User: The target is a cupin domain-containing protein from Actinomycetota: MGPYTIFHAHELDWQPRREGDPRLAAGLADGLTQSRANLFRYPPGAVGRRHVDPIQEEVFVVLAGTLTVHLGEGDAPERHELAAGSVLAVRPGTALQLSNRGEEELRLFIYGAPPERGETTFLPPIG

The starting minibinder has 89 residues: GPFAEFREKLKKLAKVFEKAPEEDKKKMEELQKKAEKIGEDENKLAKLVLQIKAVVESALKKVKDKKLKEKIEEAFFAVQSVYNNMSNH

Here is the predicted structure of the unmutated complex.
């Protein structure tokens, strides 16, 4: 395990989130020991899983497109539209759902620490 | 898929643990068997990773052989990397 890893754009390993899932992720964990990171591509209309992580704090950077994020529990969470260049920082225990409600591909960099998420609670999605 | 890859890396870590202290070797064998029975349950996997980490840390405190330490660290990093690439997003 070397002291650094370079992930050139052409070397990124884009994989579906699950079979049939239109979202893609490229994992960066092979380069990190104290945290984790991923790059994401959400096509228009893609909706992520609403969830709560009990341990990990996260930072979200919008690289392209517009991120729709719902924050909080319940039927009427806060809704925010974040343009490219925006940064969101979320403390553990915060319910969130990411989605692409726009017409262009959403690209995200997502960083989390510590690398362990703990036991995730999954919540009913916001439409 | 990633669950199968995780089990494969954990099997390799368990093999490295054949030379670890007996208490830690036995615990790692139990965790490897548990991994084969959890299917694709993400939260059971998350809990298992924490248990694996604890056993690795216990072994690393006892092991004096530098080469064995490095093999344990390398094998654990492979397990951890597969898990850490499994995002909730």
């Amino acid at each position: 395990m070397g002291p650094y890893t370079i992930f050139h754009a052409h070397e990124l390993d884009w994989q579906p989130r699950r079979e049939g899932d239109p979202r893609l992720a490229a994992g960066l964990a092979d380069g990190l020991t104290q945290s984790r990171a991923n790059l994401f591509r959400y096509p228009p209309g893609a909706v992520g899983r609403r969830h709560v992580d009990p341990i990990q704090e996260e930072v979200f950077v919008v690289l392209a497109g517009t991120l729709t994020v719902h924050l909080g529990e319940g039927d009427a969470p806060e809704r925010h539209e974040l343009a490219a260049g925006s940064v969101l920082a979320v403390r553990p225990g915060t319910a969130l759902q990411l989605s692409n409600r726009g017409e262009e591909e959403l690209r995200l960099f997502i960083y989390g620490a510590p690398p362990e998420r703990g036991e995730t609670t999954f919540l009913p999605p916001i439409g | 898929g990633p669950f199968a890859e995780f089990r494969e890396k954990l099997k390799k870590l368990a093999k490295v643990f054949e030379k670890a202290p007996e208490e830690d070797k036995k615990k790692m064998e139990e965790l490897q068997k548990k991994a084969e029975k959890i299917g694709e349950d993400e939260n059971k996997l998350a809990k298992l990773v924490l248990q694996i980490k604890a056993v690795v840390e216990s072994a690393l405190k006892k092991v004096k052989d530098k080469k064995l330490k490095e093999k344990i660290e390398e094998a654990f990093f492979a397990v951890q990397s597969v898990y850490n690439n499994m995002s909730n997003h």

Where do they meet?

Model: Binder helix 3 lies along target loop E116 to T120, and helix 4 runs past target A29, D30 and R36. The binder's tail, positions 86 to 89, enters a pocket lined by target F40, H51, E58, F60, L98 and I110. These structures, and the effect of every change, are computed rather than measured.

User: Call the best binder so far the incumbent. Do E to Y at position 42 and H to I at position 89 disrupt its association?

Model: Yes, predicted association is disrupted. Binder E42 forms a salt bridge with target R49, while H89 fills the pocket and hydrogen-bonds to target E58. Neither replacement offers that chemistry, though the candidate cannot be placed reliably.

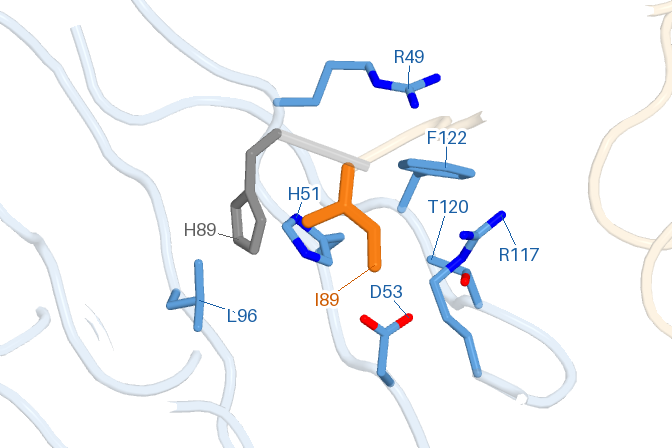
H (gray) to I (orange) at position 89, overlaid on the incumbent's pose, with target R49, H51 and D53 (blue). The close-ups each come from a single predicted structure, whose polar contacts are dashed; only those that persist from model to model count as bonds in the text.

User: True or false: N to Y at position 43 with N to L at position 88 would boost affinity.

Model: False; predicted affinity drops sharply. Both asparagines hydrogen-bond to target T120, and N88 also to target D53. Losing those bonds may explain it, but the new pose is uncertain.

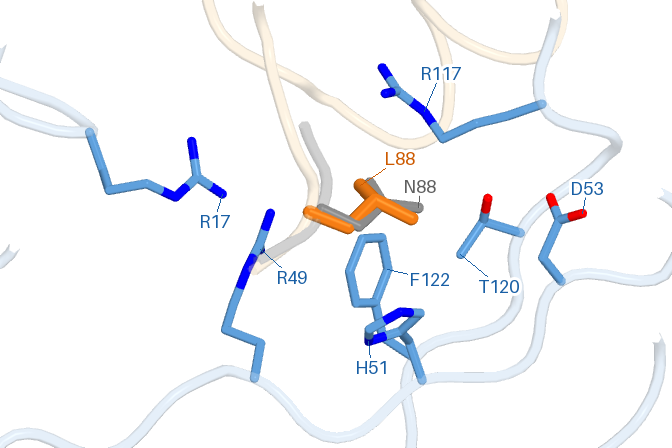
N to L at position 88, with target D53 and T120.

User: Does a candidate with F to W at position 77 and S to W at position 81 gain or lose affinity?

Model: It loses much of its predicted affinity. On helix 4, F77 rests against target M1, D30 and T33, and S81 hydrogen-bonds to D30. Two tryptophans may crowd this patch; no dependable pose emerges.

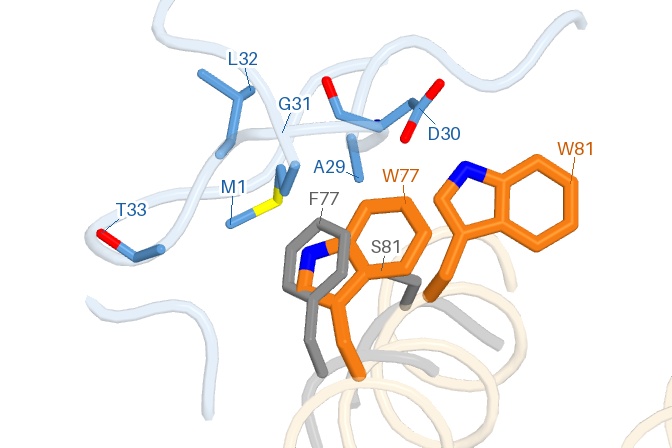
F to W at position 77 and S to W at position 81, with target M1 and D30.

User: How do N to E at position 85 and H to Q at position 89 affect recognition?

Model: Modelled recognition suffers. Binder E85 loses asparagine's hydrogen bonds to the target's L28 and A29 backbone. Q89 still touches target F40 and I110 but leaves the other pocket residues, including E58. Either loss could matter.

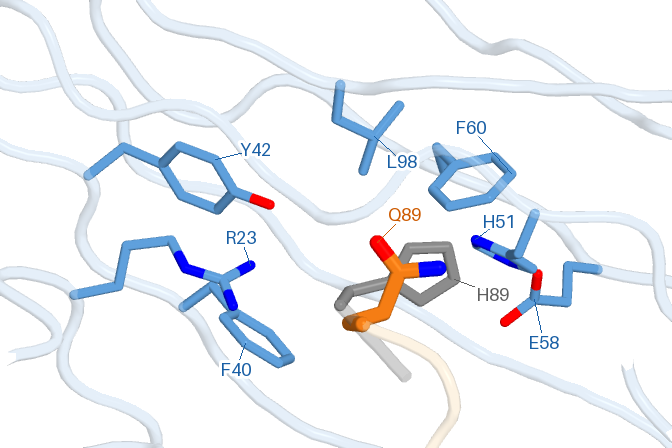
H to Q at position 89, with target F40 and E58.

User: Claim: Q to R at position 80 with N to A at position 84 makes a better binder. Agree or disagree?

Model: Agree, it is predicted to bind better and becomes the incumbent. On helix 4, Q80 only grazes target E116, whereas R80 hydrogen-bonds to the target backbone at A29 and L32. Position 84 trades packing against target R36 for a backbone hydrogen bond. Arginine's reach suits backbone oxygens, but neither change is isolated.

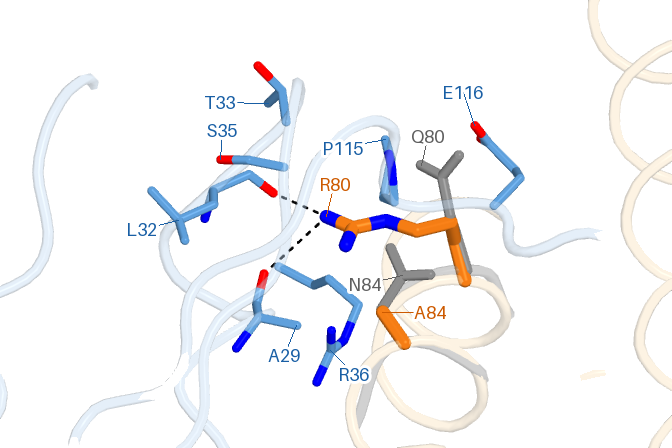
Q to R at position 80 and N to A at position 84, with target A29, L32 and R36.

User: In which direction do N to S at position 43 and M to W at position 86 push binding?

Model: Nowhere; predicted binding stays about level, so the incumbent stands. Binder S43 keeps the hydrogen bond to target T120, and position 86 still meets target R117 through its backbone, which may explain the tolerance.

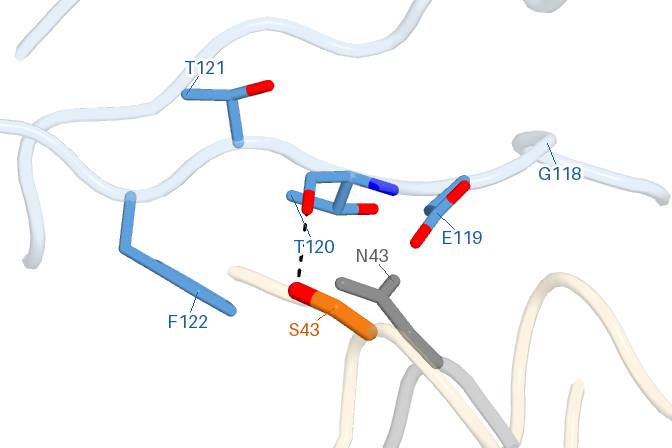
N to S at position 43, with target E119 and T120.

User: Do L to Q at position 50 and F to V at position 77 disrupt association?

Model: Yes, computed association weakens. Binder Q50 swaps packing against target E116 for a hydrogen bond to its backbone. The smaller V77 keeps target M1 but loses D30, L32 and T33, perhaps leaving that patch underfilled.

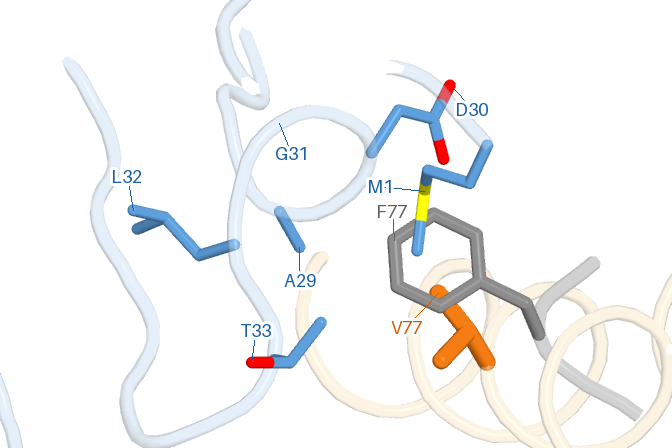
F to V at position 77, with target M1 and D30.

User: True or false: E to Y at position 42 with S to K at position 81 would boost affinity.

Model: False; expected affinity falls steeply. Binder K81 gains a salt bridge with target D30, but Y42 forfeits the incumbent's bridges to target R49 and R117. Both Y42 candidates lose, suggesting these arginines favor an acidic partner.

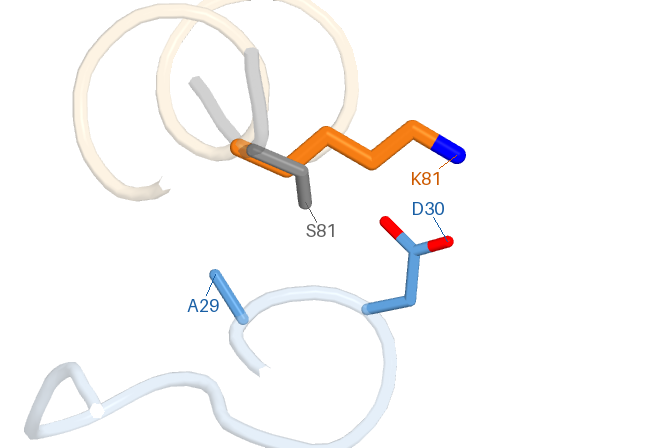
S to K at position 81, with target A29 and D30.

User: Explain whether A to L at position 84 with M to E at position 86 gains or loses affinity.

Model: It loses predicted affinity. Binder L84 adds packing against target A29, R36 and P115, and position 86 moves its backbone bond from target R117 to R36. However, binder N85 loses its bond to target L28, and S87 leaves target F40, so added bulk may unsettle the neighbors.

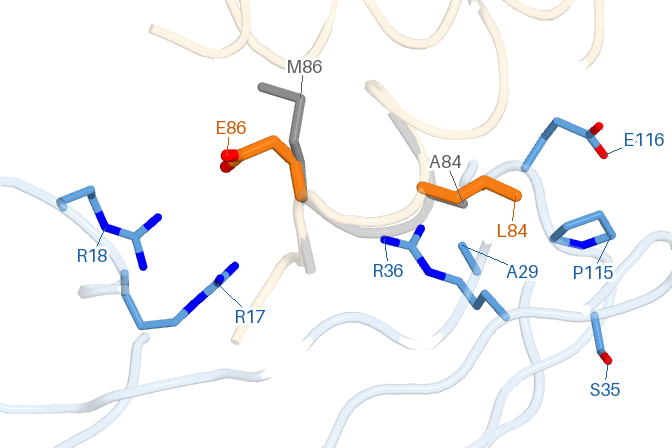
A to L at position 84 and M to E at position 86, with target R36 and P115.

User: I wonder how A to E at position 84 and N to V at position 85 affect recognition.

Model: Predicted recognition suffers. Binder E84 loses the bond to target R36 and only brushes R17 and R18. V85 merely skims target R117, and its nonpolar side chain cannot replace asparagine's bonds to target L28 and A29.

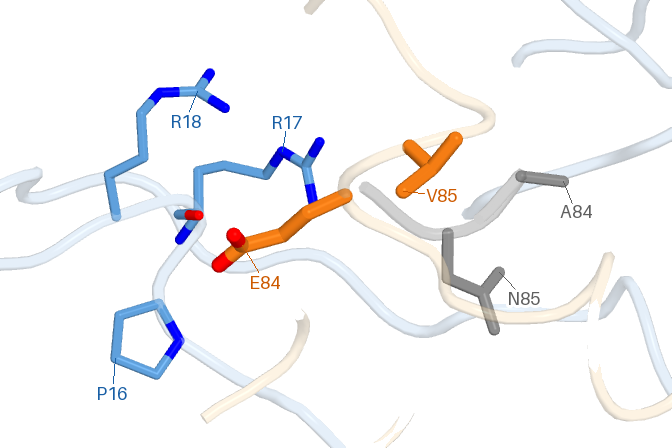
A to E at position 84 and N to V at position 85, the old binder overlaid on the new pose, with target R17 and R18.

User: Claim: M to D at position 86 with H to Q at position 89 beats the incumbent. Agree?

Model: Disagree; it is expected to bind worse. Binder D86 exchanges the backbone bond to target R117 for a salt bridge with R17, but Q89 again loses target E58, F60 and L98. The pocket seems to prefer histidine's polar ring.

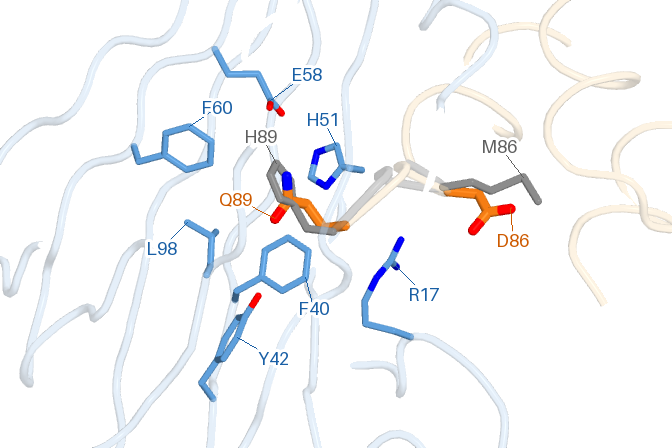
M to D at position 86 and H to Q at position 89, with target R17 and E58.

User: Which way do K to R at position 47 and F to H at position 77 push binding?

Model: Upward, in the prediction, and both are carried forward. Binder K47 has no stable partner, whereas R47 forms a salt bridge with target E119. H77 keeps a ring against target M1 and D30 and adds a hydrogen bond to D30's backbone. Either gain could be responsible.

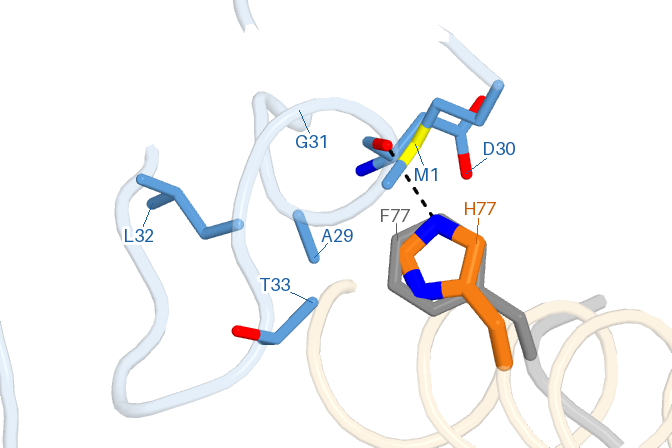
F to H at position 77, with target M1 and D30.

User: Do S to Y at position 81 and S to T at position 87 disrupt association?

Model: Yes, modelled association is disrupted. Binder T87 adds hydrogen bonds to target R17 and R49, but Y81 loses serine's bond to target A29, and binder N85 releases target G27 through A29. Position 81 probably has little room.

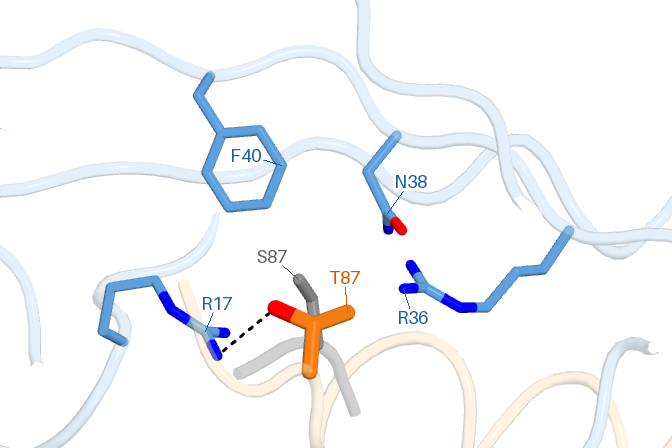
S to T at position 87, with target R17 and F40.

User: True or false: N to Q at position 43 with A to K at position 46 would boost affinity.

Model: False; predicted affinity goes far down. Binder Q43 loses the bond to target T120. K46, like alanine, touches target G118, but binder L50 and K53 lose packing against target E116. The longer side chains may push helix 3 away.

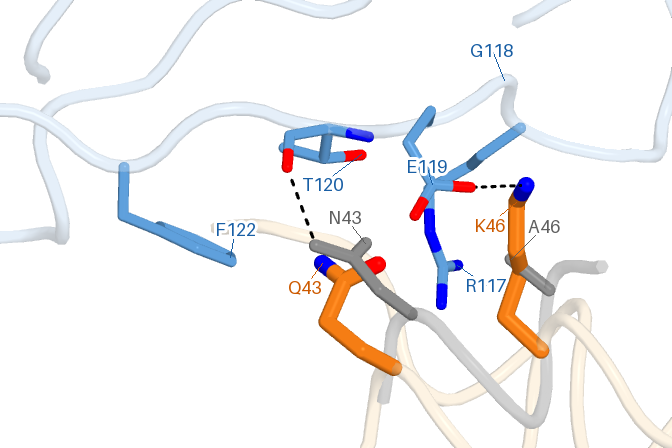
N to Q at position 43 and A to K at position 46, with target G118 and T120.

User: Is affinity gained or lost with Y to H at position 83 and N to P at position 88?

Model: Predicted affinity is gained, making this candidate the incumbent. Binder H83 preserves tyrosine's contacts with target R117. P88 gives up hydrogen bonds to target D53 and T120, but adds packing against F122 and a backbone bond to R49. Proline may also stiffen the tail, though the two changes cannot be separated.

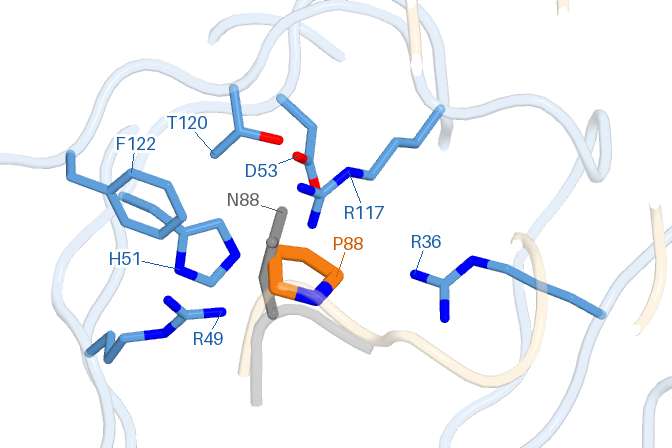
N to P at position 88, with target R49, H51 and F122.

User: What do V to R at position 49 and S to F at position 87 do to recognition?

Model: Computed recognition suffers greatly. Binder V49 sits against target E116, which the new arginine hardly reaches despite its opposite charge. Binder F87 leans on target R36 instead of F40, perhaps being too large for serine's place.

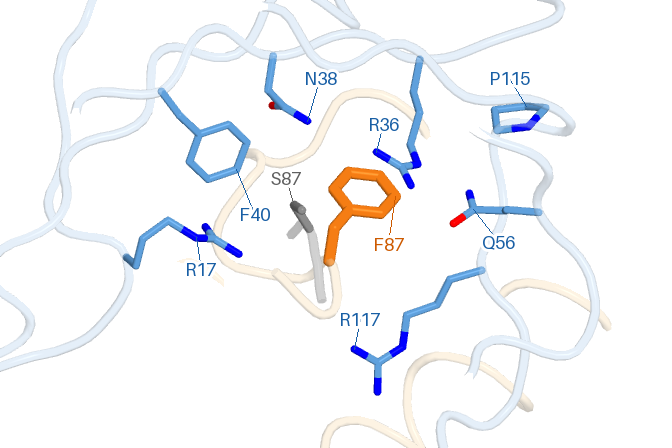
S to F at position 87, with target R36 and F40.

User: Which design is best overall?

Model: The incumbent, predicted to bind far better than the start: GPFAEFREKLKKLAKVFEKAPEEDKKKMEELQKKAEKIGEDENKLARLVLQIKAVVESALKKVKDKKLKEKIEEAFHAVRSVHANMSPH

It carries K to R at position 47, F to H at 77, Q to R at 80, Y to H at 83, N to A at 84 and N to P at 88.

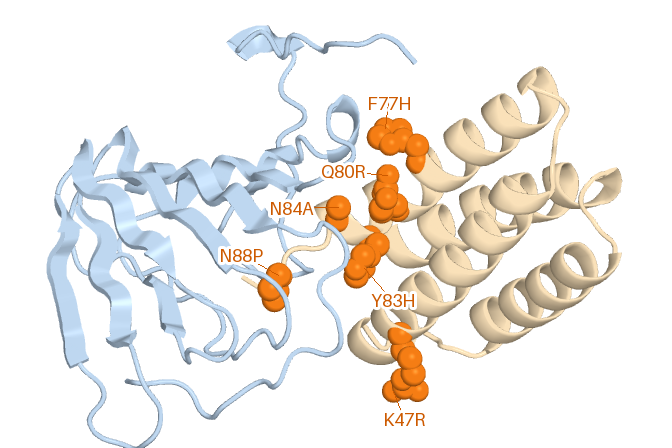
The final complex, target pale blue and binder pale orange, with changed side chains as orange spheres.

User: What does this target want from a binder?

Model: Changes come in pairs, so individual preferences are inferred. In the binder's tail, the predictions favor H89 filling the pocket and bonding to target E58, a compact P88 against target H51 and F122, and a small S87.

On helix 3, they favor complementary charges: E42 facing target R49 and R117, and R47 and K53 facing target E119 and E116. Position 43 suits a short hydrogen-bonding side chain, N or S.

On helix 4, they favor side chains that bond to the target's backbone: H77, R80, S81, H83 and N85. They disfavor bulk at binder positions 46, 81, 84 and 87, and replacing E42, N85 or H89, even when a new salt bridge appears elsewhere.